Substitutions in a minibinder against a RelE/ParE family toxin

The target is a type II toxin-antitoxin system RelE/ParE family toxin from Gemmatimonadota: MRVRVAFTEAAQEERREAVRFYRAANAEAARSFSREFKHELALLKARPELGTQYLEGTRRKVFPYFTYSVVYTLEENLITVHAVPHHSRDPEYWLDRIRHRRGG

The starting design is an 80-residue minibinder: MEDPLEFIKENFPEVYKKFEGDIKDYSERFGGGRGEAVVAFNMAAYLNAKLPPDSPEKKKVKRRLTDSSAVKAFLKFIRR

The two are predicted to dock like this:
């Protein structure tokens, strides 16, 4: 039984935006962010409950060296990443992505 | 030879306040010096994205993102 990770289209775009954000600041930092992102996903696949319980049944994992987080849900063997928020943003801007899915 | 965190606190107090929680969290996680380096770099990256392209402030921020001892320390820290 194997844990899988999927990204919503919105989360995929935010991941790309985060890379561009650091690349504009410092190219080495962008490479490190990309490497750290892959490492964080590997950690979550191995231990899906590592993220703290968060809003609307999601979990959140903060990057240790970067002011970004991964917001995700866990359903059996599927991790779905709904947002990759920068910490400067409204902490609730992504909530409609979850409420829309649930309908209630 | 300005401390990058003091530079931001002095010149961009609104940004310093915006990242106040991160300053606290990273200082607790990594210790003062390393935590400050992490937050200072990330706040400078934020300023780099927000400041107008032709402003003198952005030029100062871009130099701090490439040429400061604090950035070198940060990059060495995260390279592992």

The target's site combines a helical face, from F21 to E36, with the stretch V62–T67 and the loop H86–S88. All structures and effects on binding here are a prediction model's estimates, not measurements. Substitutions are always in the binder, and each variant is made from and compared with the working design, the best so far.

1. Y26, in helix 2, hydrogen-bonds to the backbone of target F63 and F66. Both it and F30 lie against target P64, F30 also meets target Y65, and S27 has no steady partner. What does Y26→K/S27→K/F30→L do?

Prediction: The variant ranks better and becomes the working design. K26 keeps both backbone bonds and adds one to target P64, while L30 retains target Y65. Lysine's flexible amine may suit the loop's carbonyls, though no substitution is tested alone.

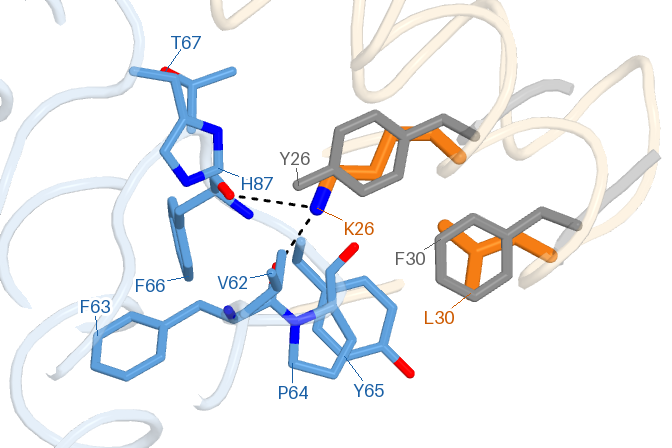
Y26→K and F30→L beside target F63–F66, with old side chains gray, new ones orange and target residues blue. Dashes in these pictures mark polar contacts in a single prediction; only those that persist from model to model count as bonds in the text.

2. D25 grazes target V62, K26 bonds to the target's backbone, and R29 rests on target P64. How does D25→E/K26→I/R29→D fare?

Prediction: It ranks worse. D29 gains a hydrogen bond to target Y65, but E25 and I26 make no steady contact. Isoleucine's side chain cannot donate hydrogen bonds, a plausible source of the decline.

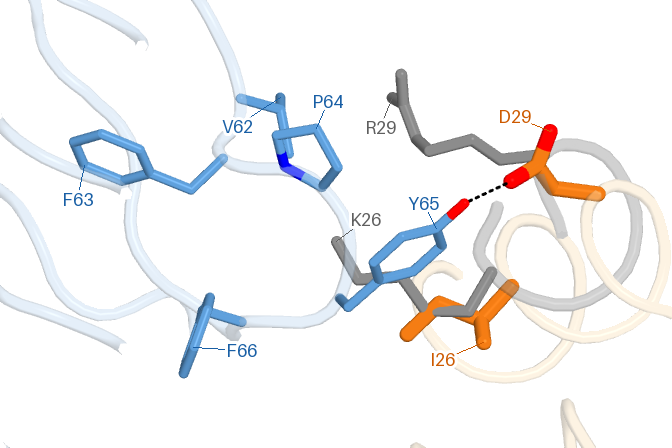
K26→I and R29→D near target V62–F66.

3. What if only D25, with its light touch on target V62, changes through D25→N?

Prediction: The ranking holds about level, so D25 stays. Asparagine makes the same faint contact, suggesting the negative charge matters little.

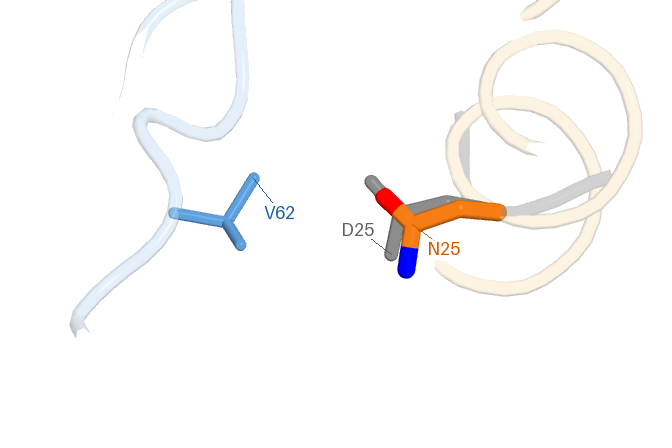
D25→N beside target V62.

4. R29 sits against target P64, and F77, in helix 5, against target Y65. What follows from R29→K/F77→E?

Prediction: Little changes, and neither is kept. K29 lets go of the target, while E77 still meets target Y65. Neither the arginine's contact nor the aromatic ring seems essential.

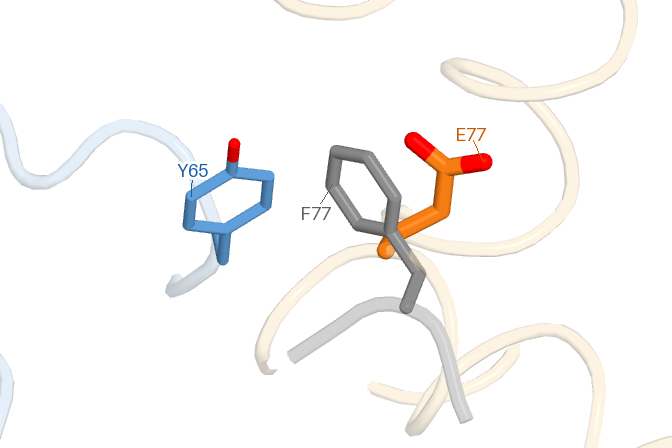
F77→E beside target Y65.

5. F41, in helix 3, presses against target Y22, N26 and A29. What is the effect of F41→S?

Prediction: This variant ranks far worse, and the binder can no longer be placed with confidence. Small, polar serine presumably leaves bare a patch that the ring covered.

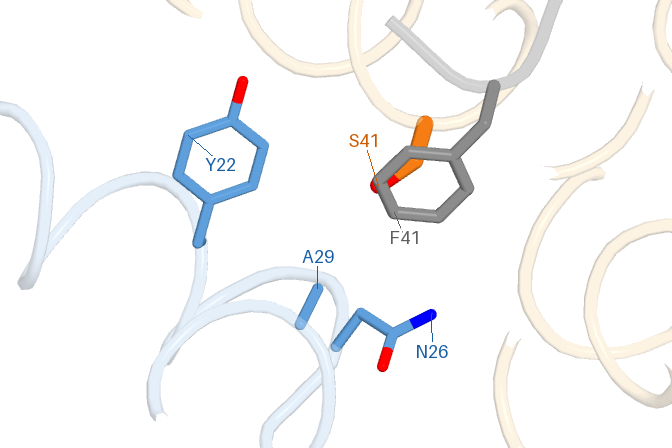
F41→S with target Y22, N26 and A29.

6. D22, in helix 2, contacts target T67 and hydrogen-bonds to target H87. How does D22→T compare?

Prediction: It ranks about the same and is set aside. Threonine only brushes those residues, but binder Y46 gains target H86 and binder F74 gains target Y65, perhaps offsetting the lost bond.

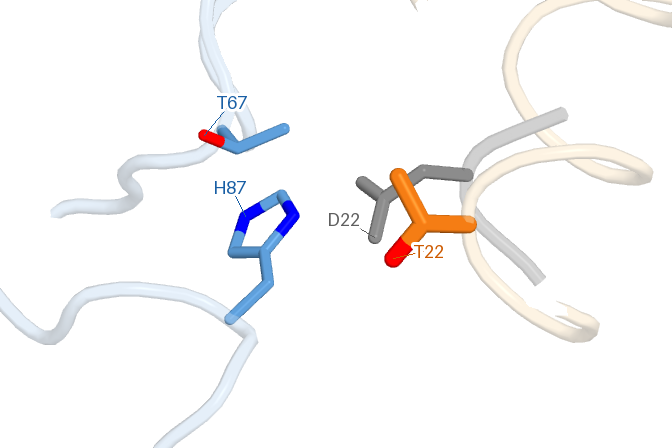
D22→T near target T67 and H87.

7. K18 leans on target S88 and L30 on target Y65, while V71 just reaches target N26. Where does K18→Q/L30→R/V71→Y rank?

Prediction: Worse than the working design. Q18 scarcely meets target S88, R30 keeps target Y65, and Y71 finds no steady partner. Binder F41 also loses target Y22. Looser packing may be responsible, but no single substitution can be blamed.

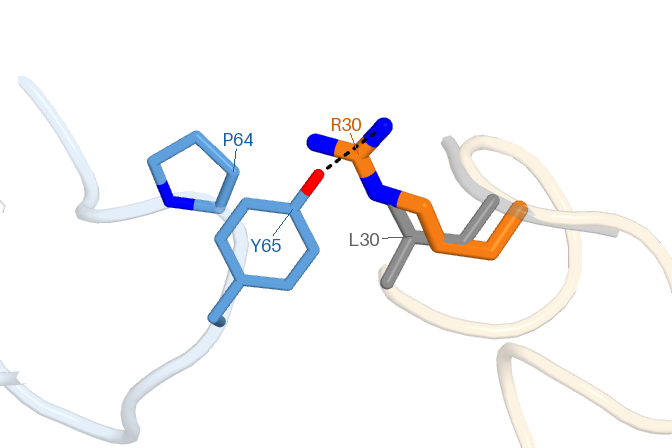
L30→R near target P64 and Y65.

8. R64, in helix 4, has no steady contact with the target. What comes of R64→H?

Prediction: The variant ranks better and is carried forward. H64 also stays clear of the target, and binder A45 loses a contact with target Y22. The contacts do not explain the gain.

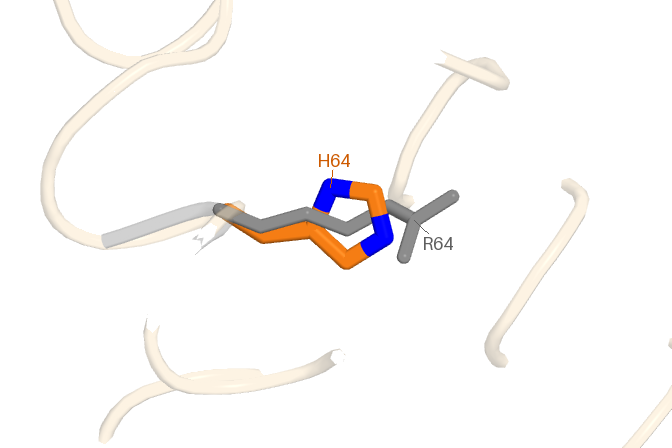
R64→H, with no target residue near enough to draw.

9. R29 touches target P64. N42, in helix 3, hydrogen-bonds to target Y22 and T67 and to the backbone of target Y65 and T67. What happens with R29→V/N42→L?

Prediction: The result is far worse. V29 loses contact, and L42 fits against target Y22, F66 and T67 without any hydrogen bonds. Since variant 4 tolerates losing R29's contact, N42 is the likelier cause: leucine resembles asparagine in size but leaves polar partners unsatisfied.

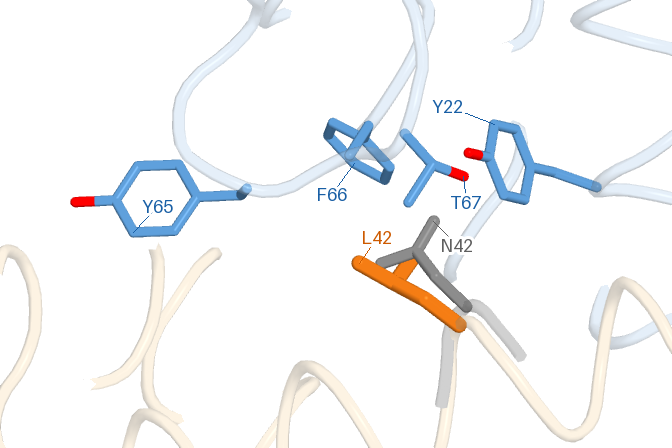
N42→L among target Y22, Y65, F66 and T67.

10. K18 meets target S88, F41 covers target Y22, N26 and A29, and nearby A45 lies on target F21. How does K18→R/F41→Y/A45→F turn out?

Prediction: It ranks far worse. R18 gains a bond to the backbone of target S88, and F45 spreads over target F21, Y22, A25, N26 and A29, but Y41 is almost out of contact. Binder N42 and N48 lose hydrogen bonds to target T67 and A24, respectively. Two neighboring rings may crowd this face.

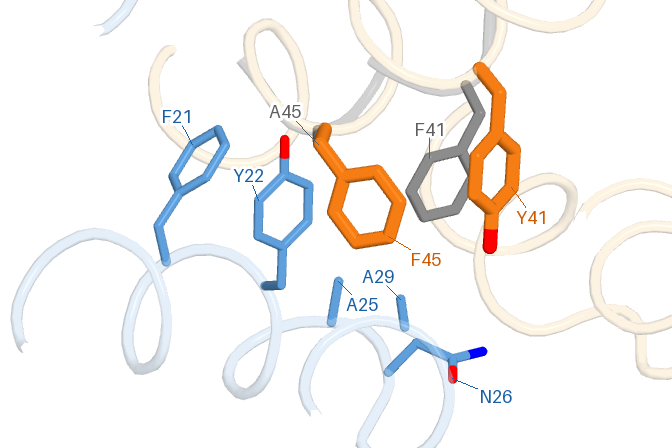
F41→Y and A45→F against target F21, Y22, A25, N26 and A29.

11. Neither A44, in helix 3, nor K58, in helix 4, steadily touches the target. What does A44→L/K58→H bring?

Prediction: Ranking better, it becomes the working design. Neither new residue makes steady contact, yet binder F41, L75 and I78 pick up target A25, N26 and A29, respectively. Binder L65 loses its bond to target N26, and L75 leaves target E28. The helices may settle differently, through either substitution or both.

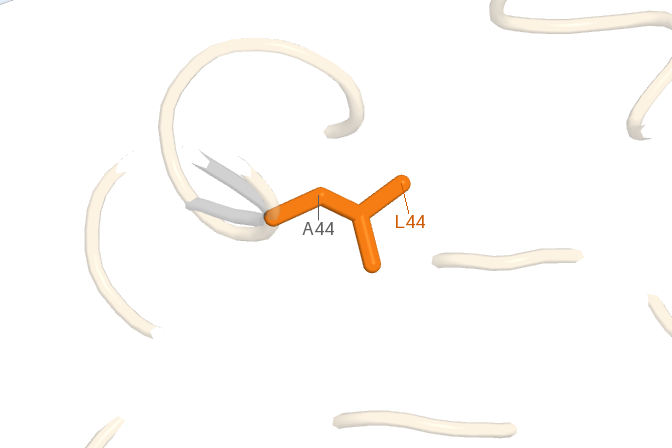
A44→L, with no target residue within drawing range.

12. A45 rests on target F21. I78, in helix 5, lies against target A29 and S32 and makes a backbone hydrogen bond with target R35. What is expected of A45→E/I78→A?

Prediction: The ranking is far worse. E45 still meets target F21, but A78 only skims target S32, and binder F41, N48 and L65 each lose a contact. Placing charge against an aromatic ring and removing hydrophobic bulk could both be costly.

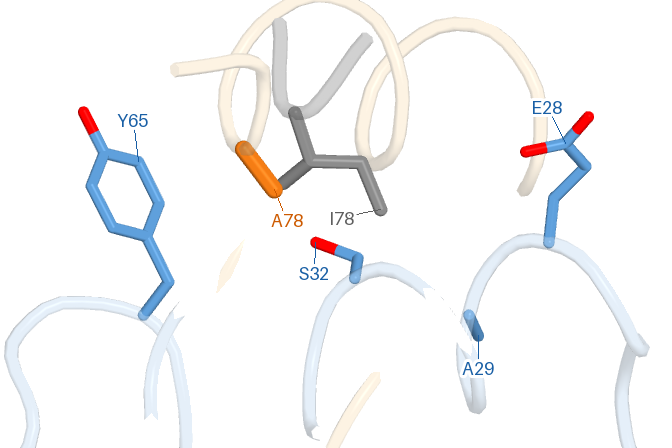
I78→A near target E28, A29, S32 and Y65.

13. R79, in the binder's tail, forms a salt bridge with target E28. What about R79→K?

Prediction: There is no clear difference, and arginine stays. Lysine touches target E28 without the salt bridge, which therefore seems to contribute little.

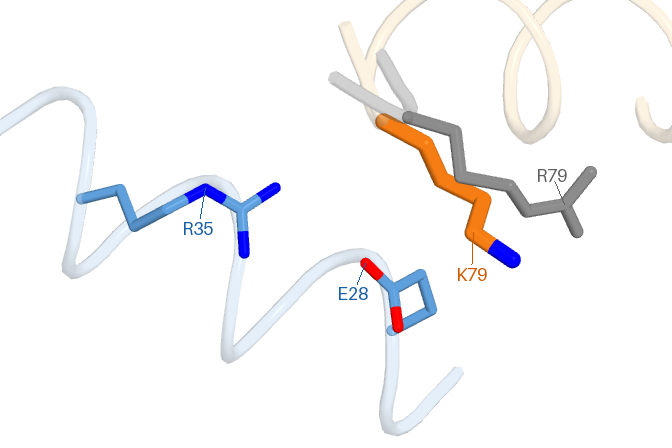
R79→K near target E28 and R35.

14. F41 now spans target Y22, A25, N26 and A29. How does F41→Q perform?

Prediction: It ranks worse. Glutamine barely reaches target N26 and A29, and binder I78 loses target A29. A polar amide probably covers this patch poorly, even with more length than serine.

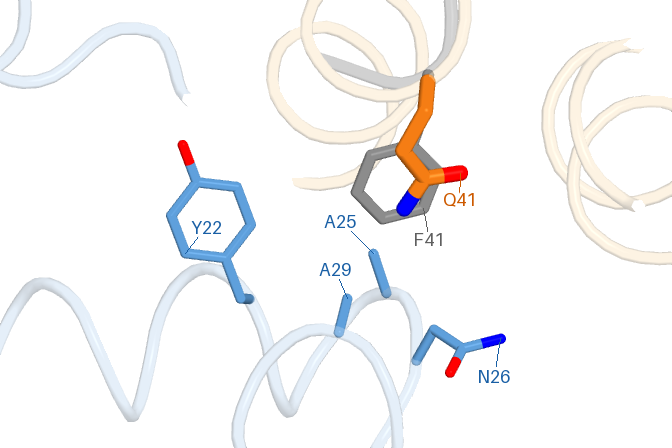
F41→Q facing target Y22, A25, N26 and A29.

15. K62, in helix 4, brushes target A24. What results from K62→F?

Prediction: The two rank about equally, so K62 remains. The ring makes no steady contact, and its hydrophobic surface apparently goes unused.

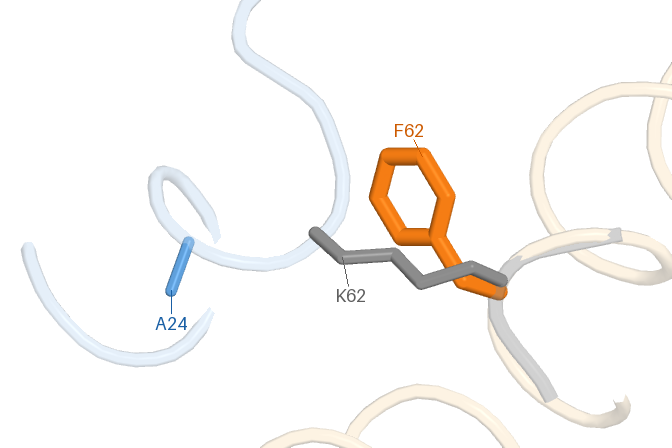
K62→F near target A24.

16. F41 covers target Y22, A25, N26 and A29, while L75, in helix 5, meets target N26. How does F41→L/L75→F compare?

Prediction: It comes out about even and is not adopted. L41 touches target Y22 and A29 only lightly, but F75 extends across target N26, E28 and A29, and several nearby contacts shift. The new ring may compensate for the old one, or leucine may be hydrophobic enough.

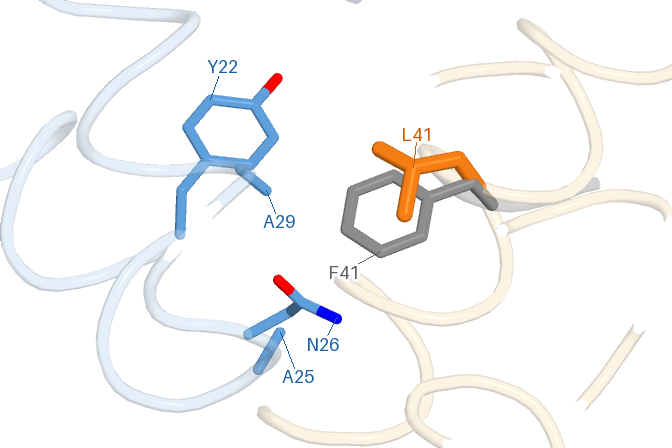
F41→L facing target Y22, A25, N26 and A29.

17. F19, in helix 2, nestles against target T67, H86 and S88. What does F19→H do?

Prediction: The ranking hardly moves, and F19 is retained. Histidine just grazes target H86, while binder Y46 gains target F21 and H86, possibly making up the difference.

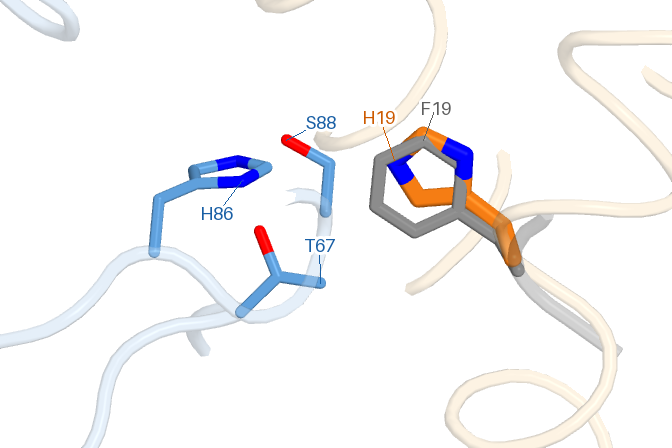
F19→H near target T67, H86 and S88.

The best design overall is variant 11, carrying Y26→K/S27→K/F30→L/A44→L/K58→H/R64→H. It ranks far better than the start, with a confidently predicted interface: MEDPLEFIKENFPEVYKKFEGDIKDKKERLGGGRGEAVVAFNMLAYLNAKLPPDSPEHKKVKRHLTDSSAVKAFLKFIRR

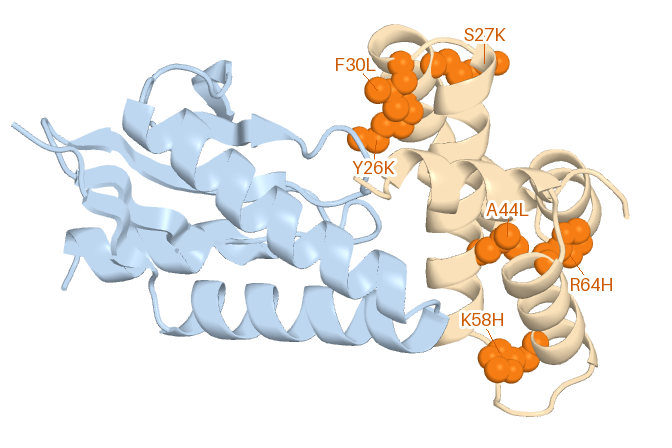
The final complex, with the target pale blue, the binder pale orange and the changed side chains as orange spheres.

For this target, the predictions favor a hydrophobic side chain at binder position 41, such as phenylalanine, over target Y22, A25, N26 and A29. Along the target's F63–T67 loop they favor hydrogen bonding, supplied by binder N42 and K26. Small A45 against target F21 and bulky, nonpolar I78 against target A29 and S32 also appear to help. Only position 41 among these is tested alone, so the others are less certain.

Binder positions 19, 22, 25, 62, 77 and 79 tolerate the replacements tried, while the favored L44, H58 and H64 make no steady target contact. The predictions argue against serine or glutamine at 41 and, more tentatively, against nonpolar residues at 26 or 42, bulk or charge at 45, and shrinking 78.